The binder, an antibody Fv, covered a surface of loops, helix and strand on a bacterial UPF0033 domain-containing protein. Acidic side chains lay across much of this patch, alongside small and polar residues.

Target sequence: MAETVDARGLSCPQPVINAHKKMKETGSGTFEVLVDTATSRDNVTRMATREGWNAEVREEGEDILLVLKK

Starting design: VH: EVQLQQSGAELARPGASVKLSCKASGYDFTSSYMQWVKQRPGQGLEWIGAIRASSGITRYIQNFKGKATLTADKSSSTAYMQLSSLASEDSAVYYCARMRRVSGSPKEDYWGQGTSVTVSS VL: DIVMTQSPASLSMAIGEKVTIRCITSTDISNSLNWYQQKPGEPPKLLISEASKLAPGVPSRFSSSGYGTDFVFTIENMLSEDVADYYCLQDYDIPRTFGGGTKLEIK

Folding the sequences together gives this model.
């Protein structure tokens, strides 16, 4: 399974920072980011798009899973 | 079925503390936030804060920092809120609540029945 | 914190009339706006989530629309059982915040 960056409970800008760090470490491929606010979902998605990654959003309860692919 | 069972009414003197409980059943307690809401008699709803049982991470609205302390016991699926330095404005009903999403369906909320706290002045 | 301005604070309507309640937010919250109904002695009940999605079992006479900062909640054909307090709640960011509420009564 793809690796997951768990950023639940973190405040802006930490979810974006953590996701971006993983993107740089991975370079390309697939990984997941787990957030728990709509703000984090939107900010991580916006950053990912800017970096050339595709983002798929899956929601369950208070958890939001972002599947990032490049 | 999801149930949130709250502890019974509290009568307290000014300056005391009370600890309210909210026992969850019918879902994975550790995978979601438990939220707490205050409502004074005849007044609106005030969001107090939330705790995620899996990590112990808490969030509070500014007015309740120092007033409310949220904890959780994973083994008993019970969330707690301690209210400190009680004053008359703390007299209210306190609710615990959580949200549930079923795949492909609108969000659902589950609320406890509320716990009444009365601070005699 | 995201400030929620709900209006009106109180409203008296006749049975069969249309009820309209507004919620305006201090910042863009996308569609992360929920509407609650609360009757005396009861906990709040979720009616609408994500600005427009009816919760299970909620009658279709309830509806809502909006995006960003301006949201509207509507009851078509008010019934006596709709007498309650109504609240908007944003869940876009933490802390969550409620609107001030609307007390709905029968004229």
């Amino acid at each position: 399974m793809a690796e997951t960056v768990d950023a639940r409970g973190l405040s802006c800008p930490q979810p974006v920072i953590n996701a971006h760090k993983k993107m740089k470490e991975t370079g390309s491929g697939t990984f997941e980011v787990l957030v728990d606010t709509a703000t984090s979902r939107d900010n991580v998605t916006r950053m990912a798009t800017r970096e050339g990654w595709n983002a798929e959003v899956r929601e369950e309860g208070e958890d939001i899973l972002l599947v990032l692919k490049k | 079925e999801v149930q949130l069972q709250q502890s019974g009414a509290e009568l307290a003197r000014p300056g005391a503390s009370v600890k309210l409980s909210c026992k969850a059943s019918g879902y994975d307690f550790t995978s979601s936030y438990m939220q707490w809401v205050k409502q004074r008699p005849g007044q609106g709803l005030e969001w107090i804060g939330a705790i995620r049982a899996s990590s112990g991470i808490t969030r509070y609205i500014q007015n309740f920092k120092g007033k409310a302390t949220l904890t959780a016991d994973k083994s008993s699926s019970t969330a707690y809120m301690q209210l400190s330095s009680l004053a008359s404005e703390d007299s209210a009903v306190y609710y615990c609540a959580r949200m549930r999403r079923v795949s492909g369906s609108p969000k659902e909320d589950y609320w406890g029945q509320g716990t009444s706290v009365t601070v005699s002045s | 914190d995201i400030v929620m301005t709900q209006s009106p604070a109180s409203l008296s309507m006749a049975i069969g009339e249309k009820v309209t309640i507004r919620c305006i937010t201090s910042t863009d919250i996308s569609n992360s706006l929920n509407w609650y109904q609360q009757k005396p002695g009861e906990p709040p009940k979720l009616l609408i989530s994500e600005a427009s999605k009816l919760a299970p079992g909620v009658p279709s006479r309830f509806s809502s629309s909006g995006y960003g900062t301006d949201f509207v909640f509507t009851i078509e054909n008010m019934l006596s059982e709709d007498v309650a307090d109504y609240y908007c709640l944003q869940d876009y960011d933490i802390p969550r915040t409620f609107g001030g509420g609307t007390k709905l009564e029968i004229k």

Residues are numbered sequentially along each chain, without an antibody numbering scheme. All structures were predicted, and every binding outcome was inferred from them rather than measured.

The heavy chain initially met the target loop at R8 and G9 and the acidic residues D36, E59, E62 and D63, while the light chain met the helix at A38, T39 and D42. Each step modified the current lead, at first the starting design.

## Step 1: heavy R101H + light Y92H

Versus the starting design, heavy R101H + light Y92H was predicted to bind worse. Heavy R101, in CDR-H3, had formed a salt bridge with target E59. Light Y92, in CDR-L3, had lain against the target helix, hydrogen bonding to D42 and, through its backbone, to A38 and T39. Histidine is shorter than either and mostly uncharged, so both sites may have suffered, but the complex could not be modelled reliably.

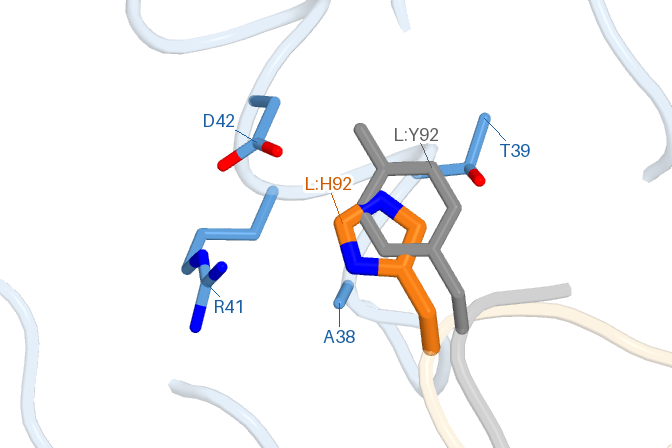
Light Y92H beside target A38, T39, R41 and D42, with the old side chain gray, the new one orange and target residues blue. Each close-up shows one of several predicted models, with close polar atoms joined by dashes; some don't hold up in repeat predictions, and the text doesn't count them.

## Step 2: light Y92L

With light Y92L alone, predicted binding appeared diminished, and the binder's placement was again uncertain. Leucine retains hydrophobic bulk but lacks a ring and a hydroxyl. Together with the histidine variant, this suggested that the helix suited tyrosine's combination of a flat surface and a far-reaching hydrogen bond donor.

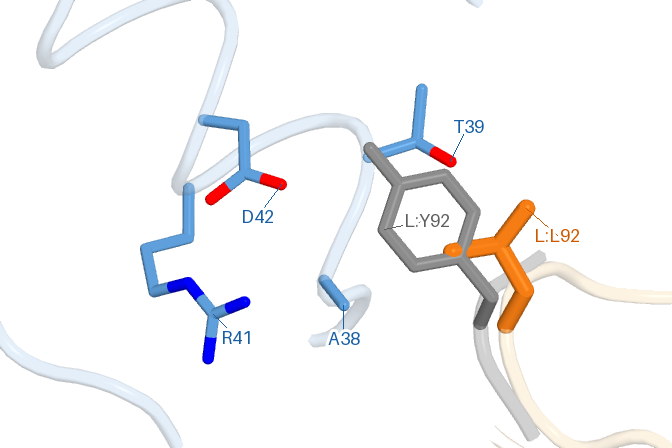
Light Y92L beside target A38, T39, R41 and D42.

## Step 3: heavy R59T + light D93H

Under heavy R59T + light D93H, the modelled interaction was disfavoured. Heavy R59, in CDR-H2, had rested on target G9, and light D93 on target T39. Threonine may have been too short to reach the loop, but without a dependable structure the edits could not be told apart.

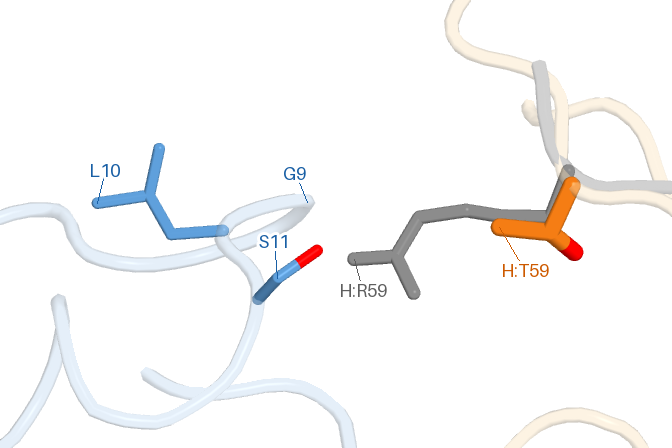
Heavy R59T beside target G9, L10 and S11.

## Step 4: heavy S55P + heavy R59W

For this binder, heavy S55P + heavy R59W greatly helped predicted binding, and the pair became the current lead. Heavy S55 had made no consistent contact, whereas proline settled against target R8, as did heavy I57. Tryptophan extended the old contact with target G9 to L10 and S11. Glycine leaves the backbone exposed, which plausibly suited a broad ring, and proline may have stiffened CDR-H2. Neither edit was tested alone.

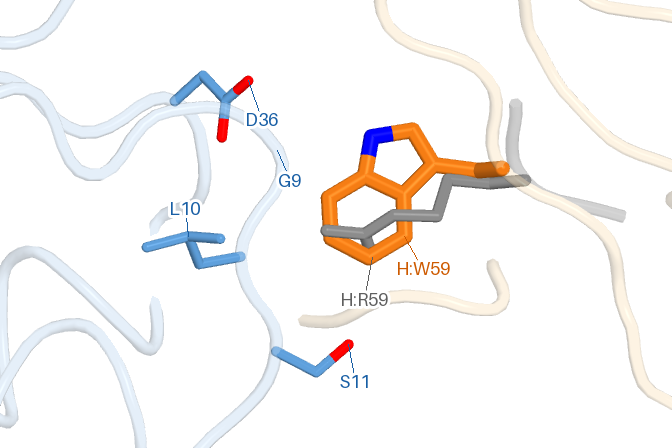
Heavy R59W beside target G9, L10, S11 and D36.

## Step 5: light I94Y

Versus the current lead, light I94Y was predicted to bind better and was carried forward. Isoleucine had only grazed target T37, while tyrosine packed against it. Heavy W59 also gained packing and a hydrogen bond with target D36, and light D93 a hydrogen bond with target T39. The larger side chain probably filled a gap and steadied its neighbours.

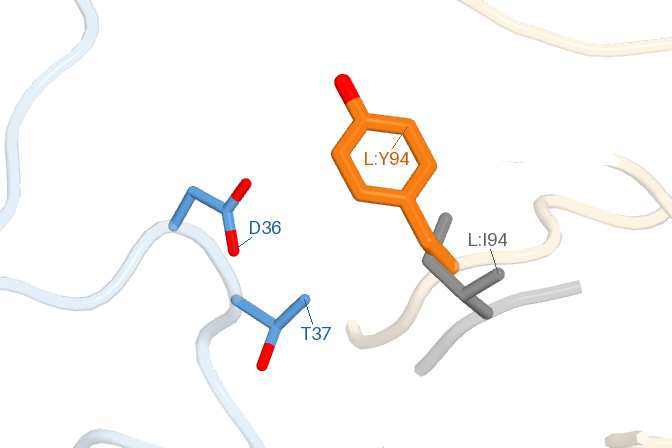
Light I94Y beside target D36 and T37.

## Step 6: heavy S32N + heavy R52G

In the presence of heavy S32N + heavy R52G, predicted binding appeared sharply diminished, and no trustworthy arrangement emerged. Heavy S32, in CDR-H1, had merely brushed target E62. Heavy R52 had formed a salt bridge with target D63, despite lying near the like-charged R8. Losing that bridge and loosening the loop with glycine seemed the likelier cause, although it was not isolated.

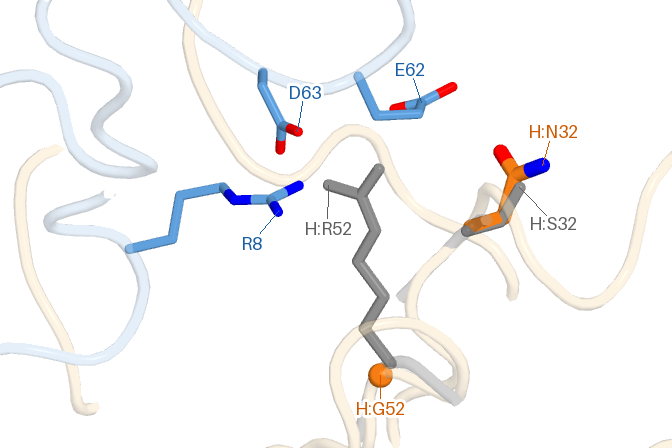
Heavy R52G and heavy S32N beside target R8, E62 and D63.

## Step 7: heavy S31V + heavy Y33L

Under heavy S31V + heavy Y33L, the modelled interaction was strongly disfavoured. Valine lost serine's faint contact with target E62. Leucine still met E62 but gave up tyrosine's packing and hydrogen bond with target D36. Heavy W59 also lost its hydrogen bond to D36 and its contacts with target L10 and S11. A new salt bridge from light R96 to target E62 evidently did not compensate, suggesting that the network around D36 mattered more.

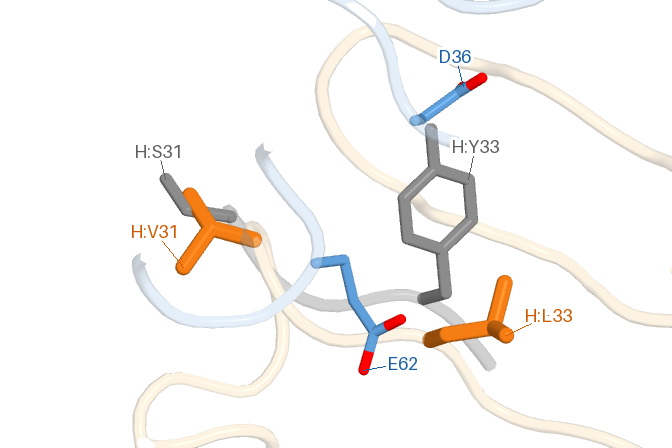
Heavy Y33L and heavy S31V beside target D36 and E62.

## Step 8: heavy W59H + light Y94Q

For this binder, heavy W59H + light Y94Q hindered predicted binding. Histidine kept target G9 but no longer reached L10, S11 or D36, and glutamine scarcely met target T37. Heavy R52 gained contact with target E62, but heavy Y33 stopped packing against D36 and light D93 lost its hydrogen bond to target T39. The smaller side chains apparently left this region underfilled.

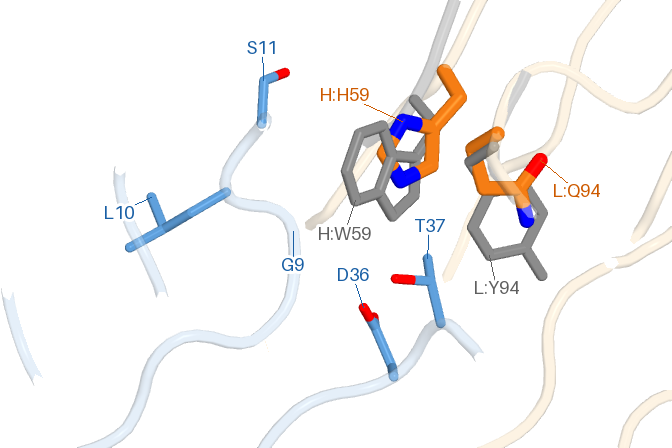
Heavy W59H and light Y94Q beside target G9, L10, S11, D36 and T37.

## Step 9: heavy S103T + heavy K107P

Versus the current lead, heavy S103T + heavy K107P was predicted to bind better, and both edits were retained. Threonine preserved serine's hydrogen bond to target E59, while heavy position 107 made no regular contact before or after. The contacts therefore did not explain the gain. Both new residues restrict the backbone and may have helped organise CDR-H3.

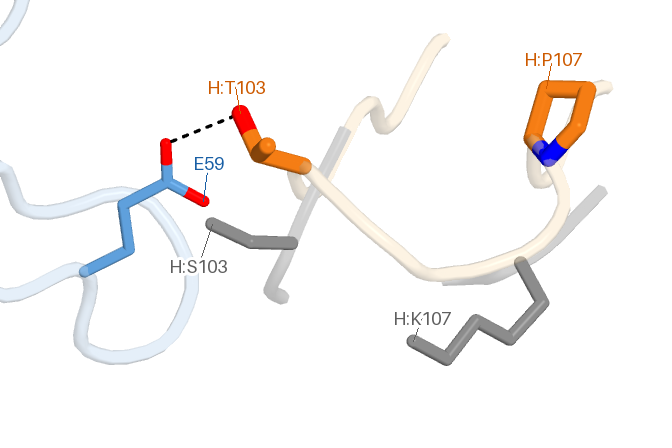
Heavy S103T and heavy K107P beside target E59.

## Step 10: light D93L

In the presence of light D93L, predicted binding appeared greatly diminished. Leucine packed against target T39 as aspartate had, yet heavy W59 lost target S11 and D36. With the earlier histidine variant, this suggested that a small, acidic side chain here helped to seat the surrounding interface.

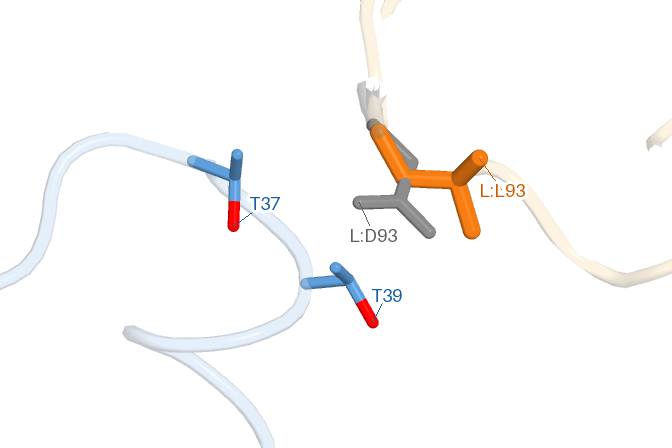
Light D93L beside target T37 and T39.

## Step 11: light S32N

Under light S32N, the modelled interaction was essentially unaffected, and the current lead stood. The CDR-L1 serine had no stable contact, and the longer asparagine only skimmed target A38, probably too lightly to matter.

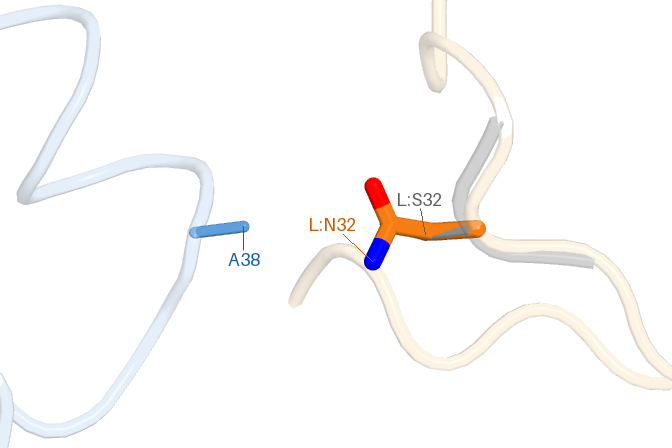
Light S32N beside target A38.

## Step 12: heavy V102I + light S32N

For this binder, heavy V102I + light S32N was roughly neutral for predicted binding and was not kept. Isoleucine brought CDR-H3 into marginal contact with target E59 and G61, which valine had not consistently reached. Asparagine again grazed target A38. Neither seemed to bury much surface.

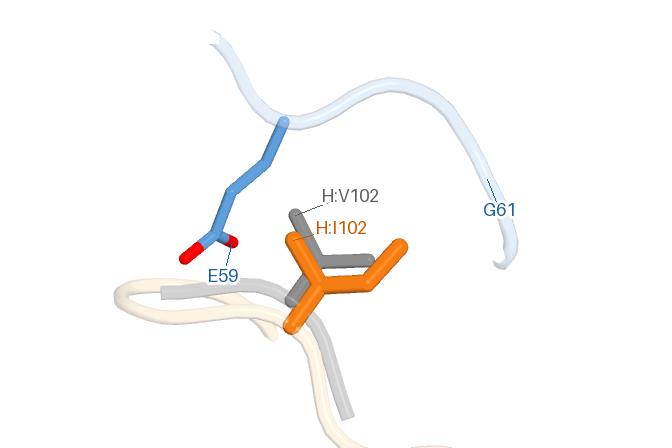
Heavy V102I beside target E59 and G61.

## Step 13: heavy V102I

Versus the current lead, heavy V102I alone was predicted to bind about equally well and was set aside. This time isoleucine, like valine, had no lasting contact, consistent with a position at the rim.

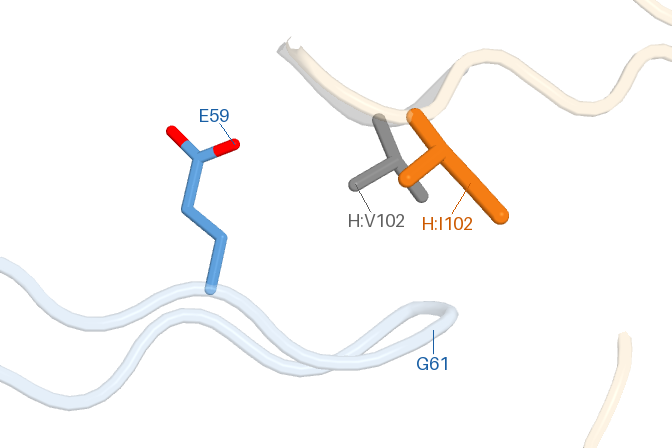
Heavy V102I beside target E59 and G61.

## Step 14: heavy S54D

In the presence of heavy S54D, predicted binding appeared largely unaffected, leaving the current lead unchanged. Neither residue at this CDR-H2 position engaged the target, so the added charge presumably faced solvent.

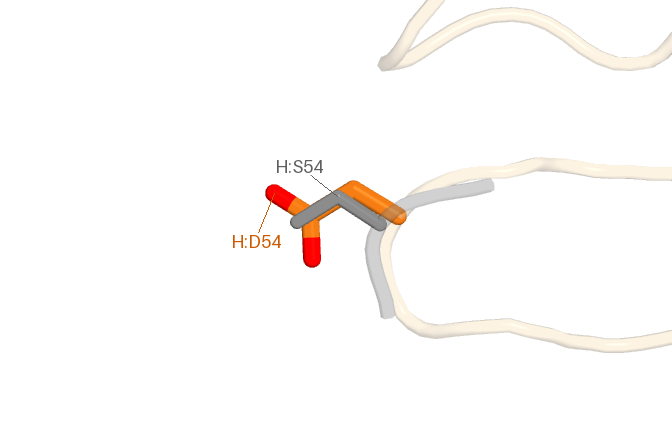
Heavy S54D, with no target residue close enough to be drawn.

## Step 15: heavy S32G + light Y94F

Under heavy S32G + light Y94F, the modelled interaction was strongly disfavoured. Glycine still brushed target E62, phenylalanine still packed against target T37, and heavy V102 gained contact with target G61. However, heavy W59 lost its packing and hydrogen bond with target D36. The missing tyrosine hydroxyl, a more flexible CDR-H1, or both could have been responsible.

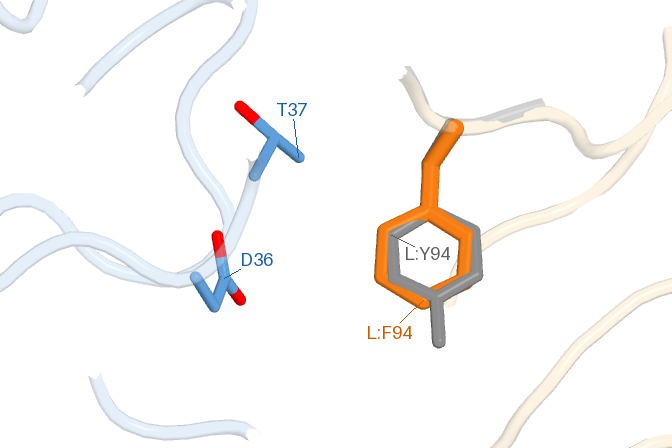
Light Y94F beside target D36 and T37.

## The final design

The best design came from step 9 and carried heavy S55P + heavy R59W + heavy S103T + heavy K107P + light I94Y. It was predicted to bind far better than the starting design, with a confidently modelled interface.

Final design: VH: EVQLQQSGAELARPGASVKLSCKASGYDFTSSYMQWVKQRPGQGLEWIGAIRASPGITWYIQNFKGKATLTADKSSSTAYMQLSSLASEDSAVYYCARMRRVTGSPPEDYWGQGTSVTVSS VL: DIVMTQSPASLSMAIGEKVTIRCITSTDISNSLNWYQQKPGEPPKLLISEASKLAPGVPSRFSSSGYGTDFVFTIENMLSEDVADYYCLQDYDYPRTFGGGTKLEIK

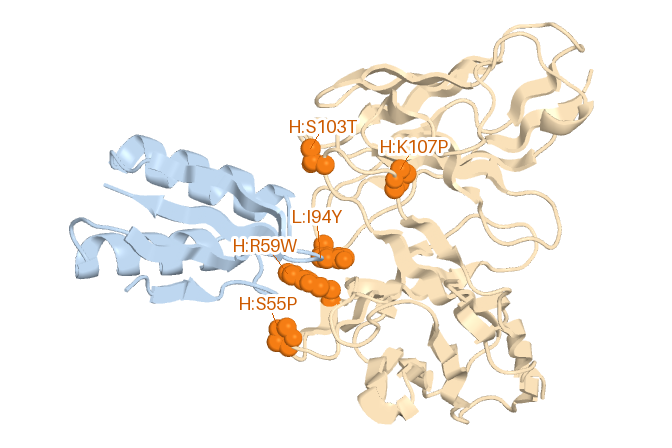
The whole final complex, with the target pale blue, the binder pale orange and side chains that differ from the start as orange spheres.

The predictions favoured large aromatic side chains with hydrogen bond donors. Heavy W59 covered target G9 to S11 and shared D36 with heavy Y33, light Y94 covered target T37, and light Y92 lay along the target helix. Around this core, the preferred design placed nonpolar heavy P55 and I57 against target R8, positive heavy R52 at D63, the hydroxyl of heavy T103 at E59, and acidic light D93 at T39.

The predictions argued against shrinking the aromatic residues, making light D93 hydrophobic or, less certainly, introducing glycine at heavy 32 or 52. Every variant that loosened heavy W59 from target D36 fared worse, whereas the small edits tried at heavy 54, heavy 102 and light 32 offered no predicted gain.